Changing a minibinder's side chains against a Knr4/Smi1-like protein

The target is a Knr4/Smi1-like domain-containing protein from Deinococcus ruber.

Target sequence: MSVLDSLYSDLSPTTEYYRNGVDPGNEITREVLEALNDFSIVPADFMALFILFGNIAFTSKTYGFTFSLRSPIESHEFYFGDERSDILPDMFPMTTGVSPSTLWYGDIDQTRGVYIAHDSSSWPSMMKYVAPSLFKILFEGIGLEIVSKY

Starting minibinder: NEEELKELIEEAIELAKEYGDDSPSIENLEELLQDEPGDQRISRAIAILTQLLKNNKNDPELKEKILRILRKLFEFL

A model of the two together, with the target as the first chain:
Amino acid sequence: MSVLDSLYSDLSPTTEYYRNGVDPGNEITREVLEALNDFSIVPADFMALFILFGNIAFTSKTYGFTFSLRSPIESHEFYFGDERSDILPDMFPMTTGVSPSTLWYGDIDQTRGVYIAHDSSSWPSMMKYVAPSLFKILFEGIGLEIVSKY
Amino acid sequence: NEEELKELIEEAIELAKEYGDDSPSIENLEELLQDEPGDQRISRAIAILTQLLKNNKNDPELKEKILRILRKLFEFL
Repeated sequence: MSVLDSLYSDLSPTTEYYRNGVDPGNEITREVLEALNDFSIVPADFMALFILFGNIAFTSKTYGFTFSLRSPIESHEFYFGDERSDILPDMFPMTTGVSPSTLWYGDIDQTRGVYIAHDSSSWPSMMKYVAPSLFKILFEGIGLEIVSKY
Repeated sequence: NEEELKELIEEAIELAKEYGDDSPSIENLEELLQDEPGDQRISRAIAILTQLLKNNKNDPELKEKILRILRKLFEFL
């Protein structure tokens, strides 16, 4: 897969985003693995990006919005610690910083993919489909207009 | 194919022992040989191998061996 070769070789997700910051990525710690164990779904592309990019912020060149990845510990607190798991089953919150919104990975109405919702209204009916995967967003620019209008 | 997945994880363990001396990563890979949930298990393997690759970026032969395994793991998804 050419996307994987690009990701692991030169670490340049796409020319569509400005990368804000210098970050050597993150480590897989025992605490990270323990946080992941509580999730029923963990996106593999998110994990690769978390390790390689970590706290780097991505700013869309075309639309100007910015996001970065949550650590799995932060994802756990956001989903379980704030009780979002009671109203939004089987989803994984991947990002922070898209205005007061989060990109989630999961399945709504039998469609698996990335969804966006405001942090204050994380009900299934408030989720908007963005793209099939985080790789599609970062490497192919899929869903950028949808994120920009949210 | 569960058997192919287990073979990939076993190969990853052998690479980690040979080129990396990261006991927590080896222990976590060995736990994945048990019957764990599917996609979560694959995602954890990808994470651990990504870390191993990152920590050995100055070894092109090891990187290519790890990348071969990673490509196959992503195909399970």

Everything said here about structures and binding comes from computed predictions, not measurements.

Round 1 gives the binder methionine in place of Ser43, asparagine in place of Thr50, isoleucine in place of Leu70 and threonine in place of Leu77. The calculation strongly disfavors the set. Ser43, in helix 3, originally hydrogen-bonds to the backbone of target Val42 and Ala44, while Thr50 hydrogen-bonds to target Tyr8. The variant has no reliable placement. Methionine may crowd a close backbone approach, but any of the four swaps could contribute.

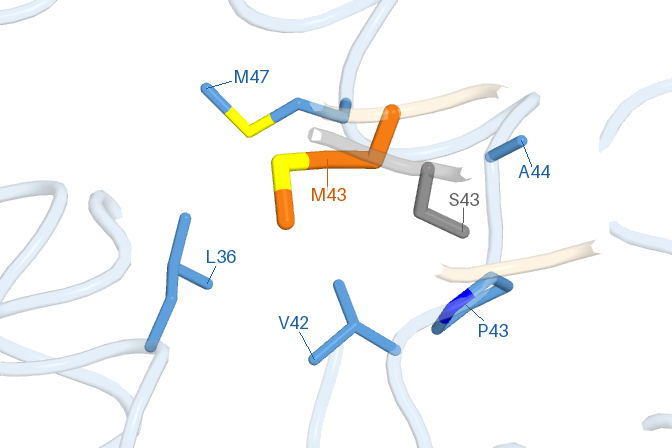
Methionine in place of Ser43 near target Val42 and Ala44, with the old side chain gray, the new one orange and the target blue. The close-ups each come from a single predicted structure, whose polar contacts are dashed; the text follows the consensus of the predictions, so the two can differ.

Round 2 tries glutamate in place of Arg44 and proline in place of Ala47, and is heavily disfavored. Position 44 loses its hydrogen bond to target Asn37, and position 47 keeps target Met47 but loses Ile28. Proline probably also distorts helix 3, which would fit the binder's Ser43 letting go of target Ala44.

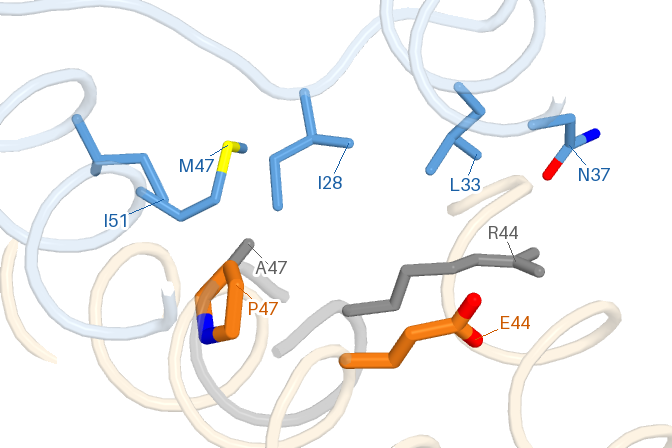
Proline in place of Ala47 and glutamate in place of Arg44, with target Ile28, Asn37 and Met47.

In round 3, valine in place of Ala47, valine in place of Leu53 and tyrosine in place of Lys63 are disfavored by a wide margin. Ala47 had rested against target Ile28 and Met47, and Leu53 against Tyr8. No dependable pose emerges, though valine's poor helix propensity is a possible cause.

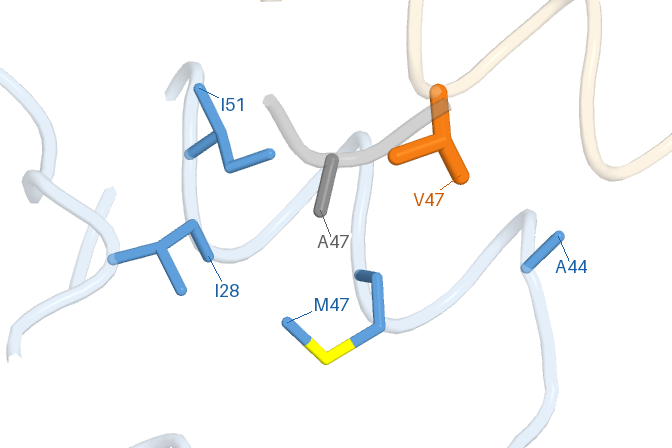
Valine in place of Ala47, with target Ile28, Met47 and Ile51.

Round 4 brings threonine in place of Ser43 and methionine in place of Ala47. The calculation favors the pair, which is carried forward. Thr43 stays against target Val42 and Ala44, though without serine's hydrogen bonds. The binder's new Met47 reaches target Leu36 and Ile51 as well as Ile28 and Met47. A long, flexible side chain plausibly fills this hydrophobic patch better than alanine, although neither swap is tested alone.

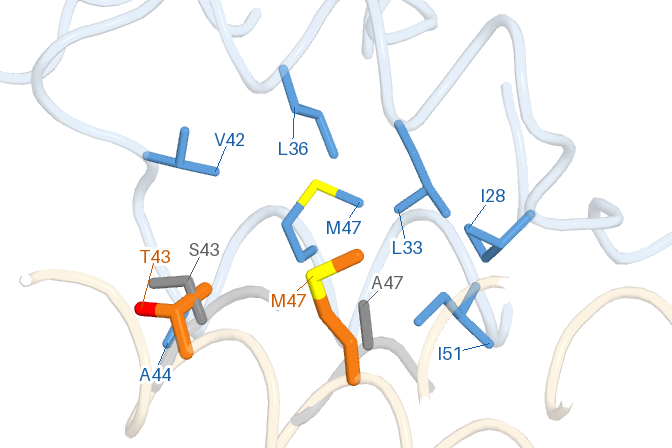
Methionine in place of Ala47 and threonine in place of Ser43, with target Ile28, Leu36, Val42, Met47 and Ile51.

Round 5, with isoleucine in place of Leu70 and tyrosine in place of Leu77, comes out about level with the best design so far and is not kept. Ile70 still meets target Tyr8. The terminal tyrosine lies against target Pro43 and Ala44 and hydrogen-bonds to the latter's backbone, where leucine had only grazed Ala44. Meanwhile binder Asn28 loses its contacts, so gains and losses may cancel.

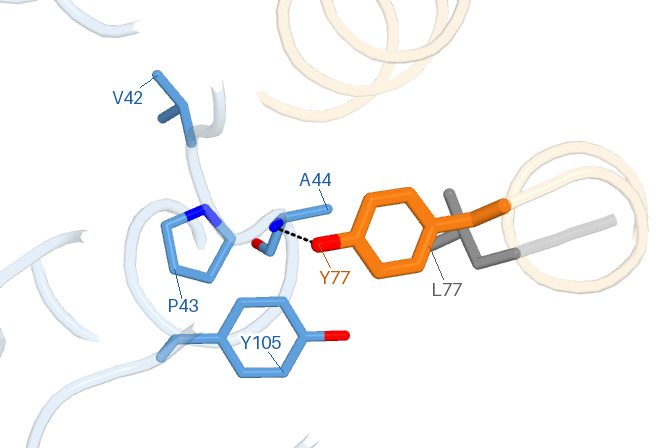
Tyrosine in place of Leu77 beside target Pro43 and Ala44.

Round 6 combines aspartate in place of Asn28, lysine in place of Met47, tyrosine in place of Leu53 and phenylalanine in place of Leu67. These are strongly disfavored, and the binder finds no trustworthy position. Lysine would bring a charge into the hydrophobic patch, and two new rings might crowd target Tyr8, which both leucines had touched.

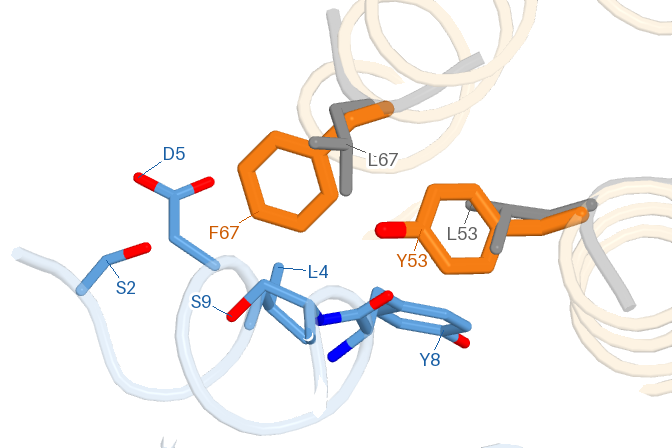
Phenylalanine in place of Leu67 and tyrosine in place of Leu53, laid onto the earlier pose near target Leu4 and Tyr8.

Aspartate in place of Thr50 and alanine in place of Leu70 make up round 7, which the calculation sharply disfavors. Thr50 had paired its bond to target Tyr8 with packing against Tyr8, Ala48, Ile51 and Leu52. Again there is no reliable pose. A carboxylate likely suits those greasy neighbors poorly, and alanine may leave a gap where Leu70 met Tyr8.

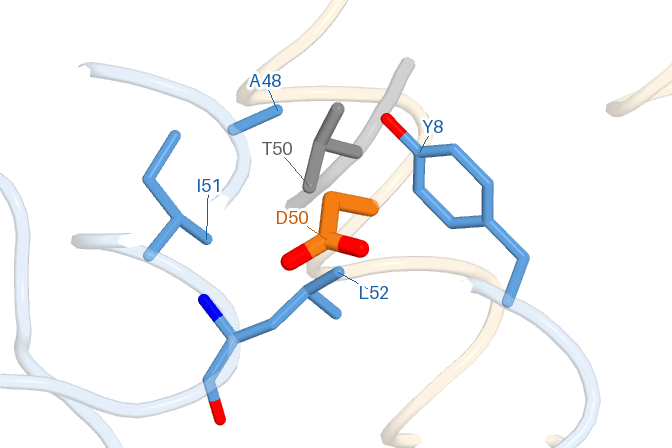
Aspartate in place of Thr50, laid onto the earlier pose among target Tyr8, Ala48, Ile51 and Leu52.

Round 8 uses aspartate in place of Ser25, alanine in place of Leu53 and lysine in place of Glu75. The set is neither favored nor disfavored, and is dropped. Asp25, in helix 2, gives up a backbone hydrogen bond to target Ile28 but touches Ile28 and Leu33. Ala53 still reaches target Tyr8, suggesting that leucine's bulk is dispensable here. Position 75 makes no lasting contact either way.

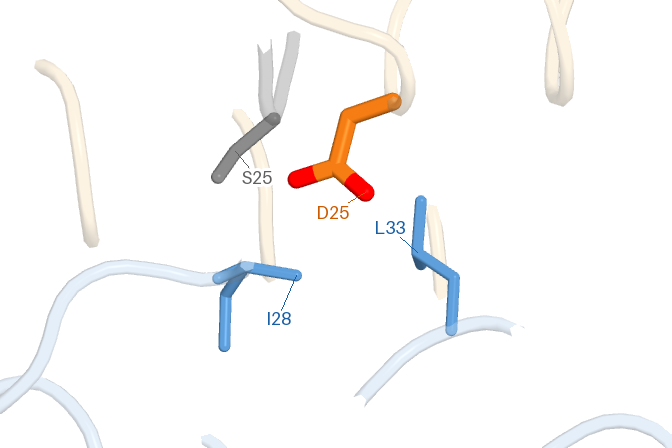
Aspartate in place of Ser25 by target Ile28 and Leu33, with the old binder laid onto the new pose.

For round 9, tyrosine in place of Met47 and valine in place of Leu70 are strongly disfavored. Tyrosine keeps target Leu36 and Met47 but loses Ile28 and Ile51, and binder Ser25 and Asn28 lose contacts too. Since Val70 retains target Tyr8 and adds Leu4, the likelier problem is a rigid ring that cannot follow the patch as methionine does.

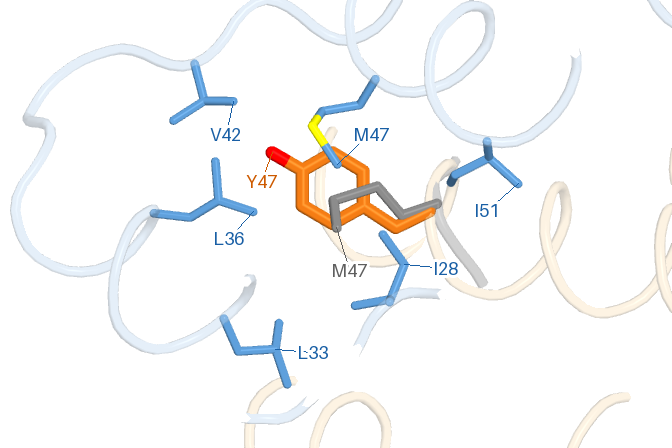
Tyrosine in place of Met47, with target Ile28, Leu36, Met47 and Ile51.

Round 10 introduces lysine in place of Glu18, aspartate in place of Ser25 and isoleucine in place of Phe74. The calculation disfavors this by a lot. Phe74, in helix 4, spans target Leu4, Ala44, Asp45 and Phe135, whereas isoleucine reaches only Leu4. Position 18 is off the interface and Asp25 was tolerated in round 8, so suspicion falls on the missing ring.

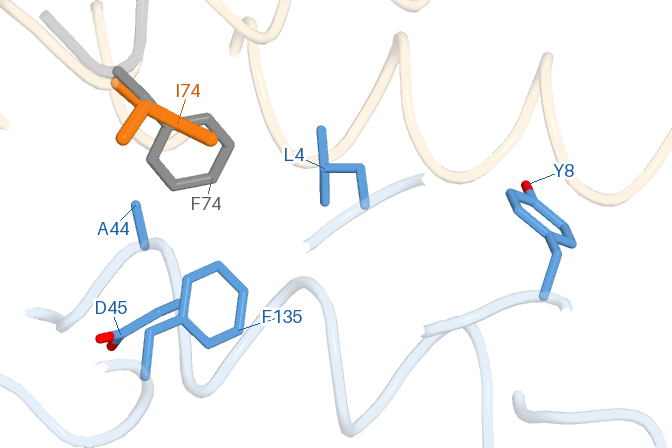
Isoleucine in place of Phe74, with target Leu4, Ala44, Asp45 and Phe135.

Round 11 has phenylalanine in place of Gln40, glutamate in place of Arg44, threonine in place of Leu70 and methionine in place of Phe74. The result is plainly disfavored. Phe40 trades a backbone hydrogen bond to target Phe39 for packing on Leu36 and Val42, and Glu44 only brushes Leu33. Thr70 shifts from target Tyr8 to Leu4, and Met74 merely skims Leu4 and Ala44. Thinner packing along helix 4 may explain the decline.

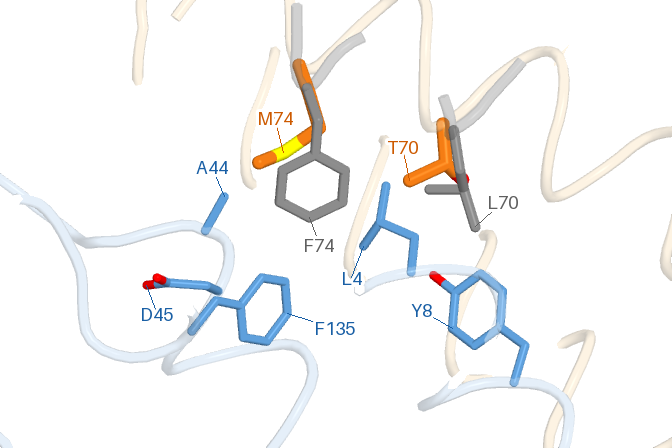
Methionine in place of Phe74 and threonine in place of Leu70, with target Leu4, Tyr8, Ala44 and Phe135.

Round 12 tests leucine in place of Ile26, lysine in place of Gln40 and tyrosine in place of Arg44. This combination is favored and becomes the best design so far. Lys40 hydrogen-bonds to the backbone of target Asn37 as well as Phe39, plausibly because its amine suits the carbonyls exposed where that helix ends. Tyr44 lightly touches target Leu36 and Asn37, and Leu26 has no stable contact. Their separate shares are unknown.

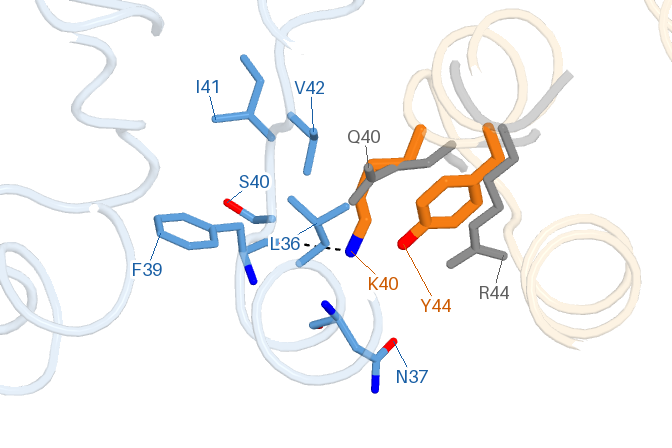
Lysine in place of Gln40 and tyrosine in place of Arg44, with target Leu36, Asn37 and Phe39.

In round 13, aspartate in place of Pro37 and proline in place of Gly38 leave the calculation essentially indifferent, and are not adopted. Neither original loop residue holds the target, and Asp37 only grazes target Ser40. Elsewhere, binder Glu27 gains a salt bridge to target Arg30 while binder Leu29 loses its packing, perhaps an even trade.

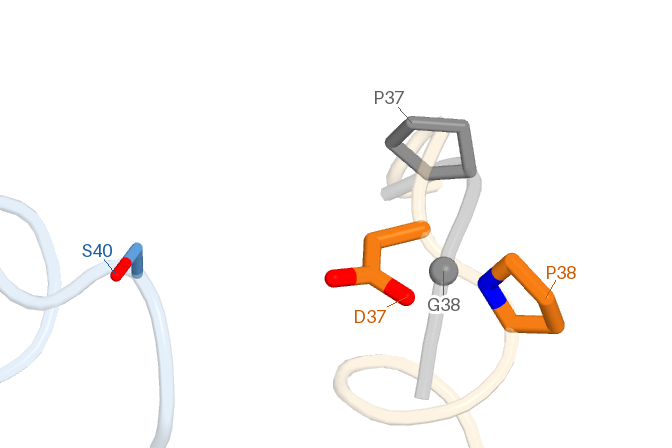
Aspartate in place of Pro37 and proline in place of Gly38 near target Ser40.

Round 14 takes phenylalanine in place of Lys40, arginine in place of Gln51 and methionine in place of Phe74, and is heavily disfavored. Phe40 lies along target Ser40, Ile41 and Val42 but cannot supply lysine's hydrogen bonds. Met74 keeps target Leu4 and Phe135 while losing Ala44 and Asp45. A new salt bridge from Arg51 to target Glu27 apparently cannot compensate.

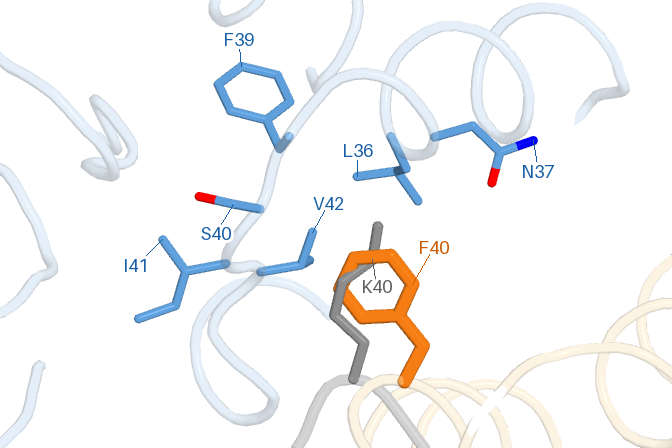
Phenylalanine in place of Lys40, with target Asn37, Phe39, Ser40, Ile41 and Val42.

Proline in place of Leu32, alanine in place of Met47, histidine in place of Arg71 and tyrosine in place of Phe74 form round 15, which is plainly disfavored. Pro32 loses target Leu33, and Ala47 retains only a faint touch on Ile51. His71 turns the salt bridge with target Asp5 into a hydrogen bond and touches Leu4. Tyr74 bonds to target Tyr8 and keeps Leu4 and Phe135, but loses Ala44 and Asp45. Lost hydrophobic contact probably outweighs the new bonds.

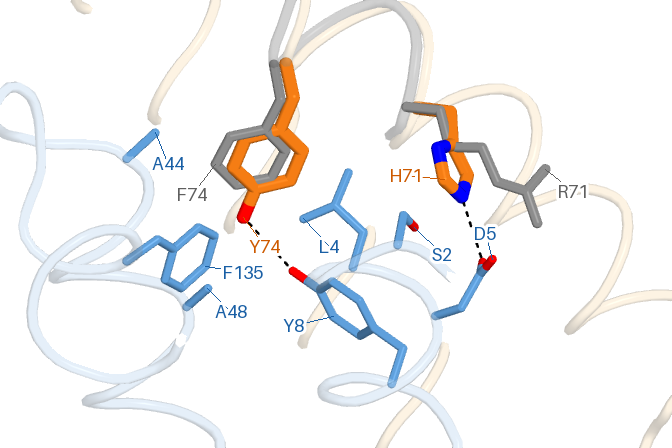
Tyrosine in place of Phe74 and histidine in place of Arg71, with target Leu4, Asp5, Tyr8 and Phe135.

Round 16 puts arginine in place of Lys6, aspartate in place of Ser25, valine in place of Ile46 and valine in place of Leu77. The calculation favors these, and all four carry forward. Asp25 gives up serine's hydrogen bond but packs against target Thr29 as well as Ile28, and binder Thr43 gains target Met47. Both valines keep their predecessors' contact with target Ala44, and Arg6 stays off the interface. These small shifts do not clearly explain the gain, and Asp25 has also appeared in level and disfavored sets.

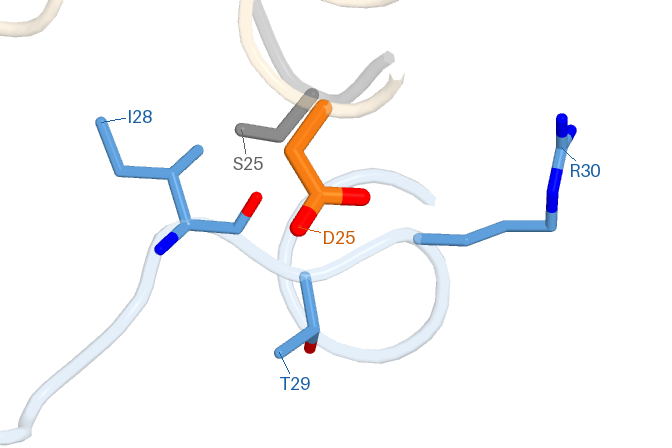
Aspartate in place of Ser25, with target Ile28, Thr29 and Arg30.

Round 17, with tyrosine in place of Val46, arginine in place of Lys54 and glutamine in place of Arg71, is strongly disfavored. Arg54 keeps the backbone bonds to target Pro24 and Asn26 and adds a salt bridge to Glu27, but loses both the bond and the packing at Ile51. Gln71 forfeits the salt bridge to target Asp5. Tyr46 still touches target Ala44, and its bulk may be why binder Phe74 no longer does.

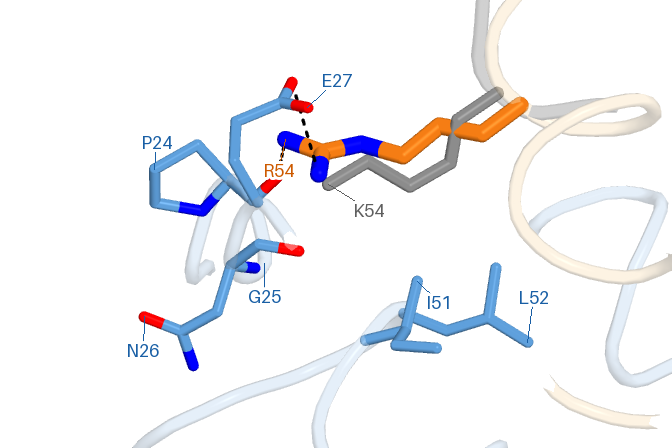
Arginine in place of Lys54, with target Pro24, Asn26, Glu27 and Ile51.

Round 18 tries tryptophan in place of Lys40, methionine in place of Thr50 and alanine in place of Leu67. The calculation disfavors them severely. Trp40 packs against target Leu36 and Val42 but makes none of lysine's backbone bonds. Met50 and Ala67 both lose target Tyr8, although methionine still meets Ile51 and Leu52. Giving up two polar anchors is a plausible cause.

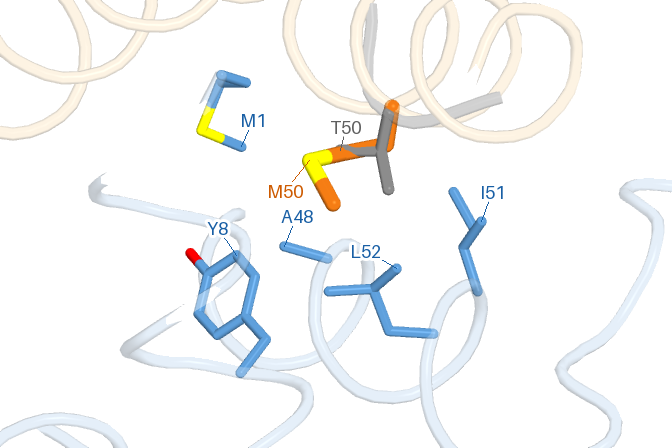
Methionine in place of Thr50, with target Tyr8, Ala48, Ile51 and Leu52.

In round 19, alanine in place of Met47 and isoleucine in place of Phe74 are strongly disfavored. Ala47 only skims target Met47 and Ile51, and Ile74 again reaches just Leu4. Both hydrophobic patches appear underfilled.

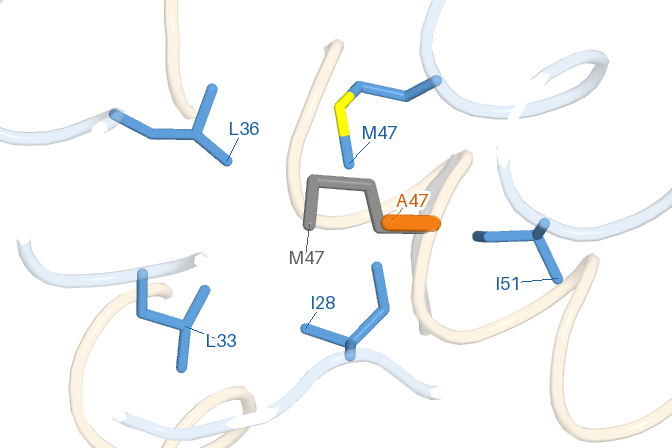
Alanine in place of Met47, with target Ile28, Leu36, Met47 and Ile51.

The overall best is the round 16 design, which also carries the swaps from rounds 4 and 12. The calculation strongly favors it over the start and models its interface with confidence.

Final minibinder: NEEELRELIEEAIELAKEYGDDSPDLENLEELLQDEPGDKRITYAVMILTQLLKNNKNDPELKEKILRILRKLFEFV

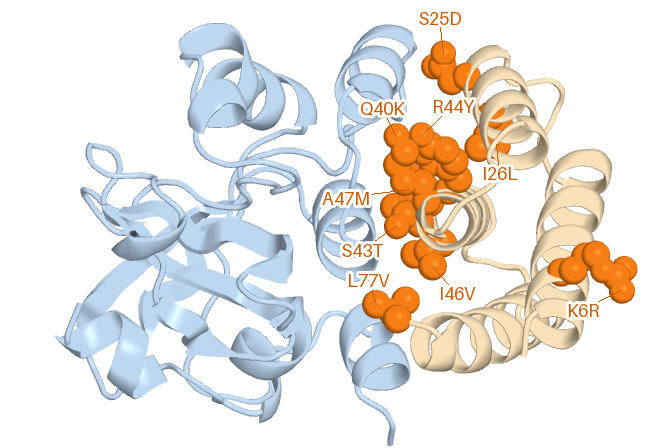
The final complex, with the target pale blue, the binder pale orange and side chains that differ from the start as orange spheres.

Against this target, the predictions favor a binder whose helices 3 and 4 fill two hydrophobic patches. Position 47 does best with flexible methionine against target Ile28, Leu36, Met47 and Ile51, and position 74 with phenylalanine across target Leu4, Ala44, Asp45 and Phe135. Between them, binder Thr50 offers target Tyr8 a hydroxyl on a small, partly nonpolar side chain, supported by aliphatic residues at 53, 67 and 70. Compact residues at 43 and 46 sit against target Ala44, and helix 2 covers target Ile28 and Leu33.

Around this core, the predictions favor lysines at binder positions 40 and 54 to bond with the target's backbone, and Arg71 to pair with target Asp5. They disfavor sets that put a charge at 47 or 50, an aromatic ring at 40 or 47, or proline in a contacting helix, and every set that replaces Phe74. Because the swaps always come in groups, these single-position preferences remain inferences.